# Antibody mutations against a barstar-like protein

The starting design is an antibody Fv that sits across a patch of loops and helices on its target, a barstar (barnase inhibitor) domain-containing protein from Flavobacteriales. Every structure and binding outcome here is a computer prediction, with nothing measured in an assay.

Target: MYKTQIDCSEINSKLDFMRAMDKAFVFPPYFGENWGALSECMRDMYWINDSEIVLEIKESNLLIGKLKFEIIAFFEDLRSYLNRSDNQSETSKHFDFVLID

Starting design: VH: EVQLVESGGGLVQPGRSLRLSCAASGFTFRGHIMHWVRQAPGKGLEWVSGIFKRGSYTGYADSVKGRFTISRDNAKNSLYLQMNSLRAEDTALYYCAKITQIPGSKIPALDVWGQGTMVTVSS VL: DIQMTQSPSSVSASVGDRVTITCRATQGIKNYLAWYQQKPGKAPKLLIYAASTLQSGVPSRFSGSGSGTDFTLTISSLQPEDFATYYCQQLYSLPFTFGGGTKVEIK

Folding the sequences together gives this model.
Amino acid sequence: MYKTQIDCSEINSKLDFMRAMDKAFVFPPYFGENWGALSECMRDMYWINDSEIVLEIKESNLLIGKLKFEIIAFFEDLRSYLNRSDNQSETSKHFDFVLID
Amino acid sequence: EVQLVESGGGLVQPGRSLRLSCAASGFTFRGHIMHWVRQAPGKGLEWVSGIFKRGSYTGYADSVKGRFTISRDNAKNSLYLQMNSLRAEDTALYYCAKITQIPGSKIPALDVWGQGTMVTVSS
Amino acid sequence: DIQMTQSPSSVSASVGDRVTITCRATQGIKNYLAWYQQKPGKAPKLLIYAASTLQSGVPSRFSGSGSGTDFTLTISSLQPEDFATYYCQQLYSLPFTFGGGTKVEIK
């Protein structure tokens, strides 16, 4: 199981979030710090050997406004995509995220 | 058999547009990052553009940024390059190429190349 | 952008010779480097990825070494079919730039 975390006390902007995610998942160095690049990396995570992925989101109540909506929506869409019933191969990823406040 | 077949090249005047296609077969197209690479006559290889699996993330060389648009249709196993405002320096053989992704590794390479389609931009 | 400089630009060698081609990056790229062979009138062919890993089906006379900024492709005993142009490419950051190429001519 790959278990990692991000700390929302360090996230004040979209760029801060992208950098926190890069640190948490150790993306390929060609990762662009934008939503499209994040979506592409997170939807396959091919460089991670583990099939079970858990992200802990610390201090999530410190996220406010549009940024909070975008981040939560992103993780909800990602979980739905990865955990869909037709995604059950040996190389498939299972993803969850947990708010820890 | 993994194959990439480019098409859509030809002779065009400067300022005009052209759309290149690349038909893929023999592998799961939607699971691969795809690139366009060009080679001017008698010159070296130049990376032009890349597109990730779902089309959500793209990259371009500075020489084509704002004029060229890469796209893909995963239902048709096809890669495209829309080339607008063509210039004489865009004259080249255009290759499509597939990037390898080794599970558990971040390190890519262009492991399969098409034969190329020739674009000539001349008055 | 990361620039890739290859040397030499060309070399003439005899069958059986050891040929060494170098590639230098303007900044560190770890081992995110590939080597390609291109014969006249043909598409490039992947030889080596991850700086030193041979692609399946590539003869063992080809080898790659280096990390960071300095990389080397070696052909231990040149064969007639190795007449080609060789390119390096960094795949560390976009744009994924190529070196200028090295033409290997067999006498």

H: and L: mark the antibody's heavy and light chains, each numbered sequentially, and residues without a prefix belong to the target. CDR-H2 gathers around the helical residues E40 and D44, while H:Y57 hydrogen-bonds to the backbone of Y30 and G32. CDR-H3 lies against V26 to Y30 and against Y46 and W47. The light chain meets P29 and Y30.

Each trial is compared with the baseline, the best design so far.

## H:G104L

H:G104, in CDR-H3, forms a backbone-to-backbone hydrogen bond with Y46. If we make it leucine, do we lose predicted affinity?

Yes, it falls sharply, and the model cannot place the variant reliably. The starting loop may depend on glycine's flexibility to settle against Y46.

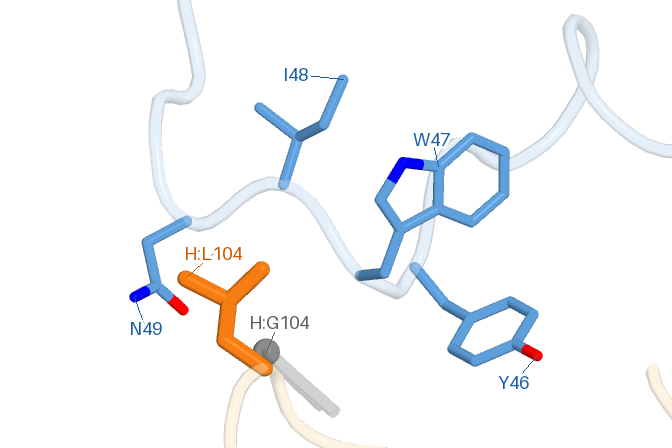
H:G104L laid onto the earlier design's pose near Y46, W47 and N49, with the old side chain gray, the new one orange and target residues blue. Here and below, any dashes link polar atoms that lie close in one sampled model; some don't hold up in repeat predictions, and the text doesn't count them.

## H:K106W

H:K106, in CDR-H3, hydrogen-bonds to the V26 backbone and lies against V26, F27, P28 and W47. With tryptophan here, is modelled binding tightened or loosened?

Greatly loosened, by the look of it, with no dependable pose. A rigid double ring probably cannot copy lysine's slender reach and charged tip.

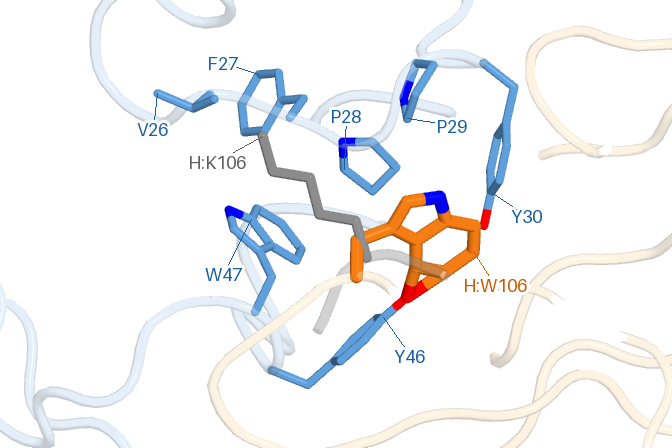
H:K106W with target residues V26 to Y30, Y46 and W47.

## H:G104A

Alanine adds just a methyl group to H:G104, the backbone partner of Y46. Does this variant at least match the baseline's predicted binding?

No, it falls far short, and its placement is uncertain. Since small and large side chains both fail in this design, backbone shape may matter more than bulk.

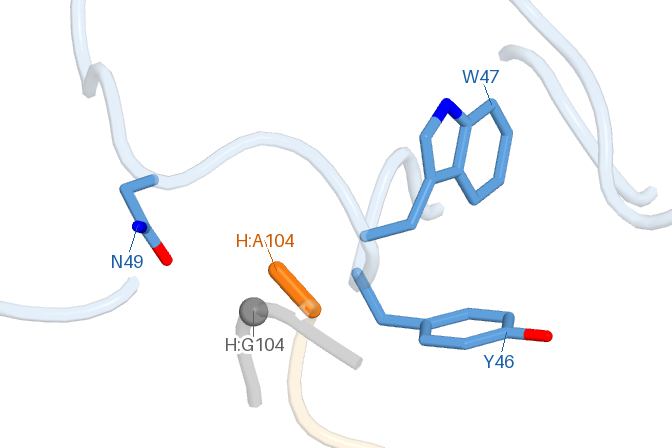
H:G104A beside Y46, W47 and N49.

## H:F52Y

H:F52, in CDR-H2, rests against Y30 and E40. Does adding a hydroxyl to its ring compromise predicted binding?

Yes, severely, and no reliable complex emerges. The hydroxyl may crowd the site or be buried without a partner.

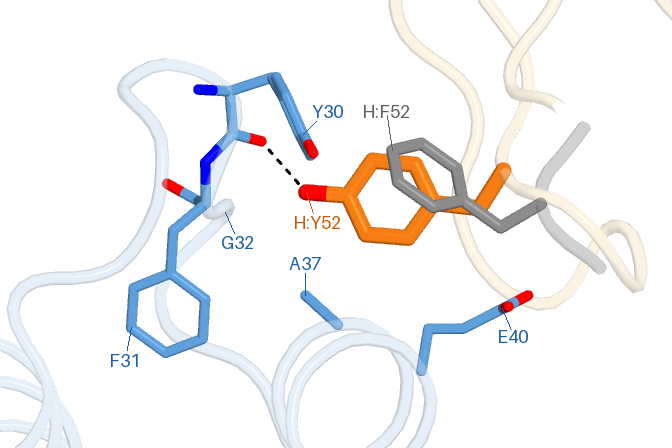
H:F52Y among Y30, F31, G32, A37 and E40.

## H:K53N

H:K53, in CDR-H2, touches D44 and forms a salt bridge with it, while its backbone hydrogen-bonds to E40. After a mutation to asparagine, does computed binding go down?

Yes, a long way, leaving the pose unresolved. Short, neutral asparagine cannot form the salt bridge, which likely explains the loss.

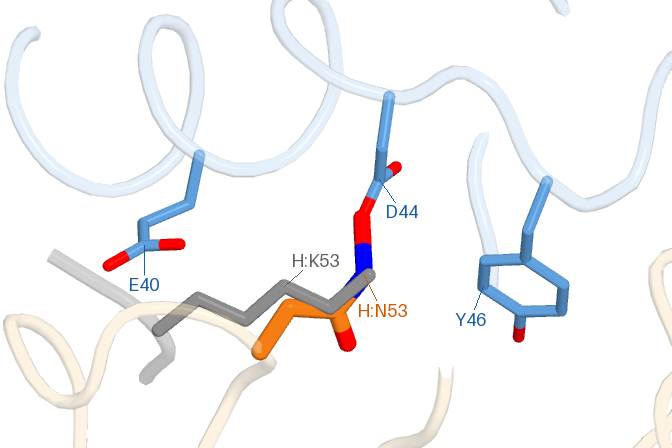
H:K53N near E40, D44 and Y46.

## L:Y92K

L:Y92, in CDR-L3, lies against P29 and shares a backbone-to-backbone hydrogen bond with Y30. Does lysine favour or disfavour predicted binding?

It strongly disfavours it, and the model finds no convincing arrangement. Aromatic rings stack well on proline, and lysine probably offers P29 a poorer surface.

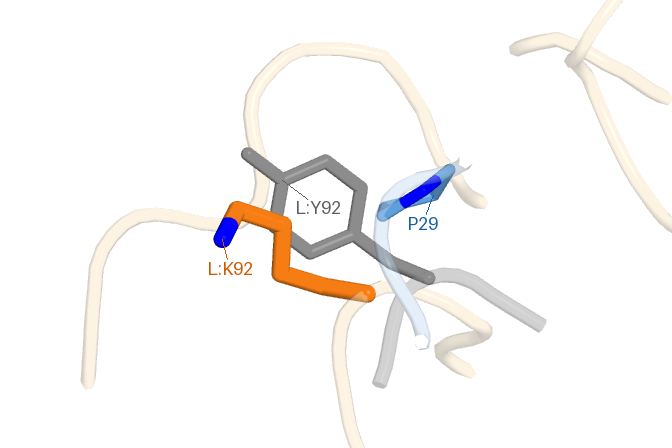
L:Y92K beside P29.

## H:S56N

H:S56, in CDR-H2, touches G36 and E40, and its backbone hydrogen-bonds to E40. If we make it asparagine, do we lose predicted affinity?

Yes, a great deal, with no trustworthy pose to inspect. The polar amide may be awkward to accommodate against this helix.

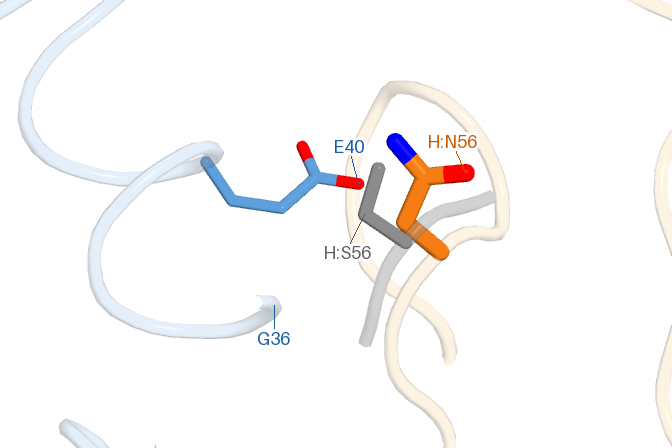
H:S56N next to G36 and E40.

## L:Y32I

L:Y32, in CDR-L1, also leans on P29. With isoleucine here, is modelled binding tightened or loosened?

Much loosened, it appears, and the docking becomes uncertain. Isoleucine is hydrophobic but branched and shorter, so P29 may need a flat ring.

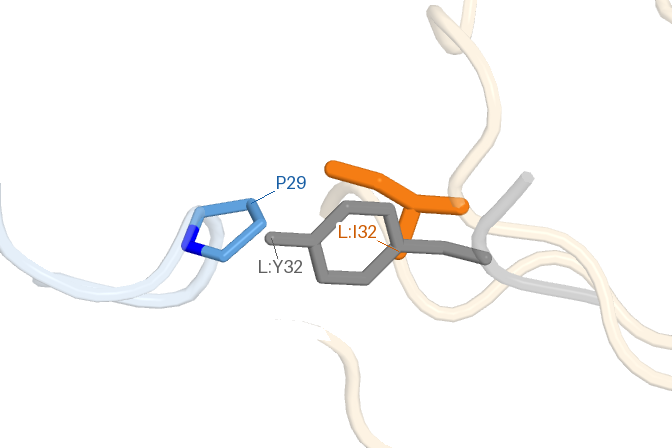
L:Y32I beside P29.

## L:L91H

L:L91, in CDR-L3, only grazes Y30. Is the histidine variant predicted to bind at least as well as the baseline?

No, it falls short and has no reliable pose. So slight a contact hardly explains this, though a polar ring could disturb the antibody's own packing.

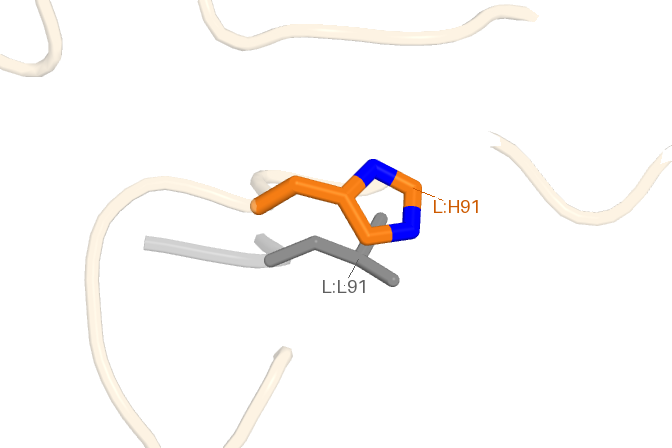
L:L91H, with no target residue close enough to draw.

## H:S105N

H:S105, in CDR-H3, just brushes Y46 and W47. Does asparagine compromise predicted binding?

Yes, and the model is unsure where the variant sits. The contacts give no clear reason, though the neighbouring H:G104 and H:K106 may be nudged out of place.

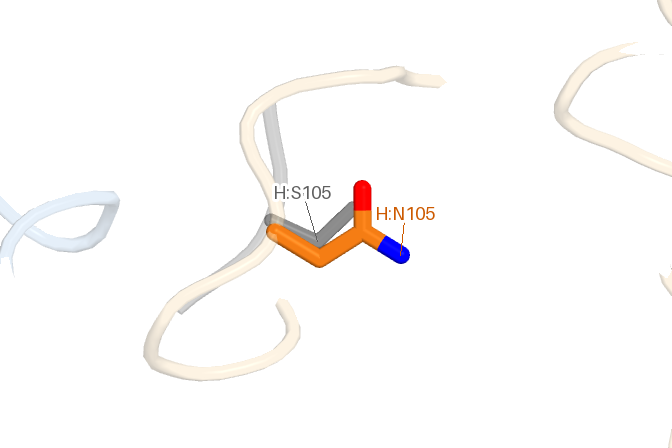
H:S105N, with no target residue within drawing range.

## H:S56M

H:S56 sits against G36 and E40, with a backbone hydrogen bond to E40. After a mutation to methionine, does computed binding go down?

No, it goes up, and this variant becomes the baseline. H:M56 keeps the same contacts, while H:R54 gains a hydrogen bond to Y81. A flexible, nonpolar chain may fit the helix surface better than serine or asparagine.

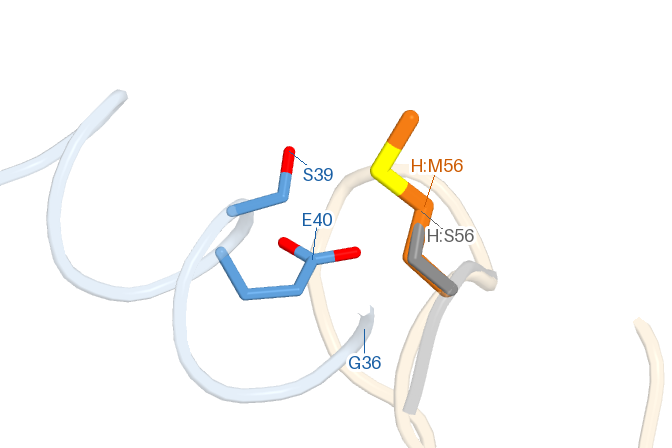
H:S56M alongside G36, S39 and E40.

## H:P108L

H:P108, in CDR-H3, rests on Y30. Does leucine, added on top of H:S56M, favour or disfavour predicted binding?

It strongly favours it, and the baseline now carries both mutations. H:L108 still meets Y30, and the H:K106 backbone gains a hydrogen bond to that residue. Removing proline's constraint may let the loop settle while leucine preserves the hydrophobic contact.

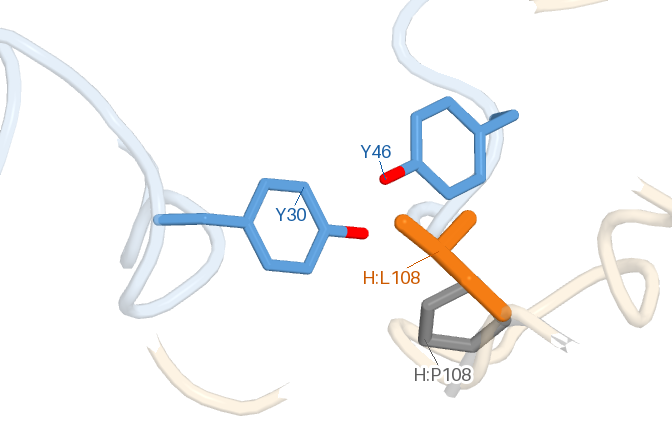
H:P108L with Y30 and Y46.

## H:G104L with H:S56M and H:P108L

In this baseline, H:G104 still bonds backbone to backbone with Y46. If we now make it leucine, do we lose predicted affinity?

No, affinity is roughly kept, and the baseline stays. H:L104 retains the Y46 bond and touches N49, while H:K106 adds contact with P29. The two earlier mutations may secure the interface enough to make glycine dispensable, though their separate roles are untested.

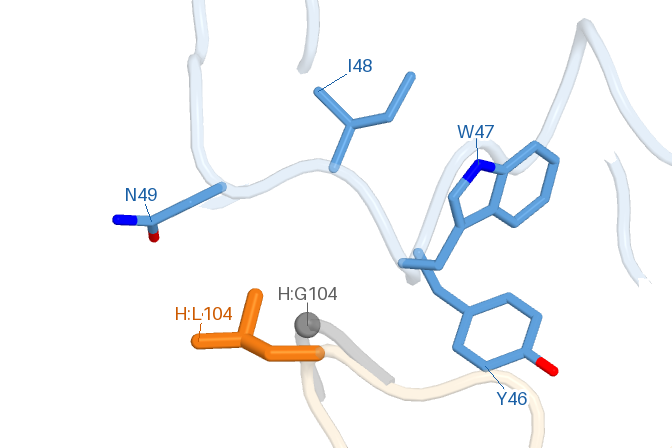
H:G104L near Y46, W47, I48 and N49.

## L:F96L

L:F96, in CDR-L3, presses against Y30. With leucine here, is modelled binding tightened or loosened?

Considerably loosened, by the look of it. L:L96 still touches Y30, as L:L94 now does, and H:K53 regains contact with D44 beyond its salt bridge. However, Y30 loses its hydrogen bonds with H:Y57 and H:K106, and H:K106 loses contact with F27. The phenylalanine ring probably holds Y30 in position for its other partners.

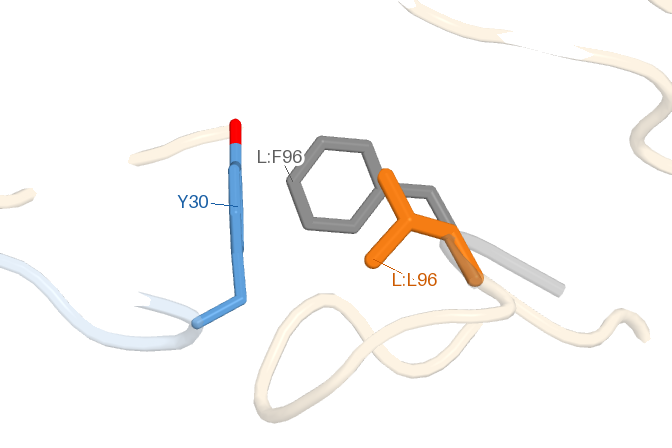
L:F96L beside Y30.

## H:T100I

H:T100, in CDR-H3, has no lasting contact with the target. Does the isoleucine variant at least match the baseline's predicted binding?

Yes, it about matches it, and the baseline is unchanged. H:I100 makes no consistent contact either, so its extra hydrophobic surface presumably goes unused.

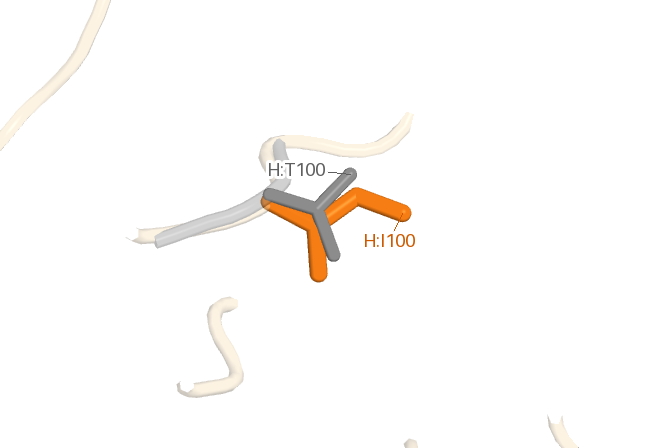
H:T100I, with no target residue near enough to show.

## H:G31K

H:G31, in CDR-H1, does not consistently touch the target. Does lysine compromise predicted binding?

No, it stays about level, and the mutation is not carried forward. H:K31 reaches E90, and H:R30 forms a salt bridge with that glutamate. Charge pairing at the rim may add little because water competes for it.

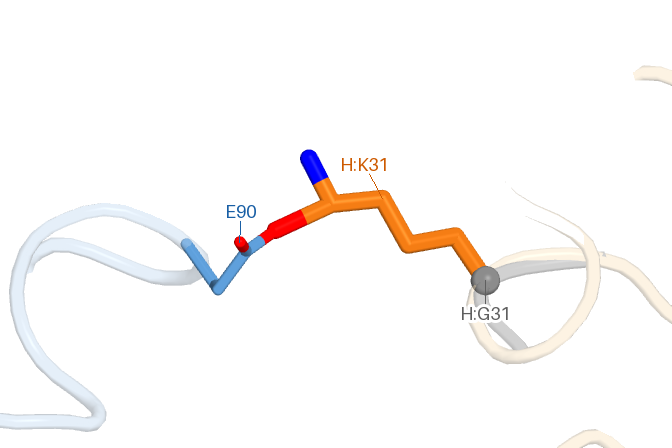
H:G31K with E90.

## What this target wants

The best design carries H:S56M and H:P108L. It has a confidently modelled interface and is predicted to bind far better than the start.

Final design: VH: EVQLVESGGGLVQPGRSLRLSCAASGFTFRGHIMHWVRQAPGKGLEWVSGIFKRGMYTGYADSVKGRFTISRDNAKNSLYLQMNSLRAEDTALYYCAKITQIPGSKILALDVWGQGTMVTVSS VL: DIQMTQSPSSVSASVGDRVTITCRATQGIKNYLAWYQQKPGKAPKLLIYAASTLQSGVPSRFSGSGSGTDFTLTISSLQPEDFATYYCQQLYSLPFTFGGGTKVEIK

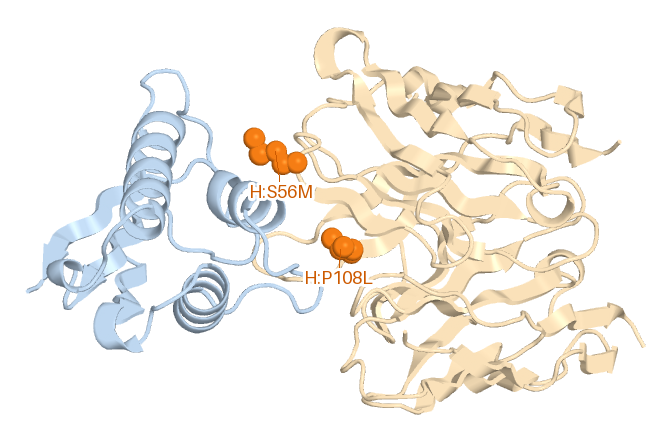
The final complex, with the target pale blue, the binder pale orange and the side chains that differ from the start as orange spheres.

Around P29 and Y30, the predictions favour aromatic rings at L:Y32, L:Y92, L:F96 and H:F52, the last without a hydroxyl, together with leucine at H:108. Slender H:K106 suits the stretch from V26 to P28, and H:Y57, never varied, bonds to the backbone of Y30 and G32.

On the helical side, they favour a positive charge at H:K53 for D44 and flexible, nonpolar methionine at H:56 against G36 and E40. The CDR-H2 backbone bonds to E40 persist in the best design, where H:R54 also pairs with E40 and reaches Y81.

The predictions argue against replacing the rings on P29 and Y30, tryptophan at H:106, histidine at L:91, and asparagine at H:53, H:56 or H:105. Glycine is the safest choice at H:104 for the Y46 backbone bond, since leucine is tolerated only in the improved design. Isoleucine at H:100 and lysine at H:31 bring no clear predicted gain.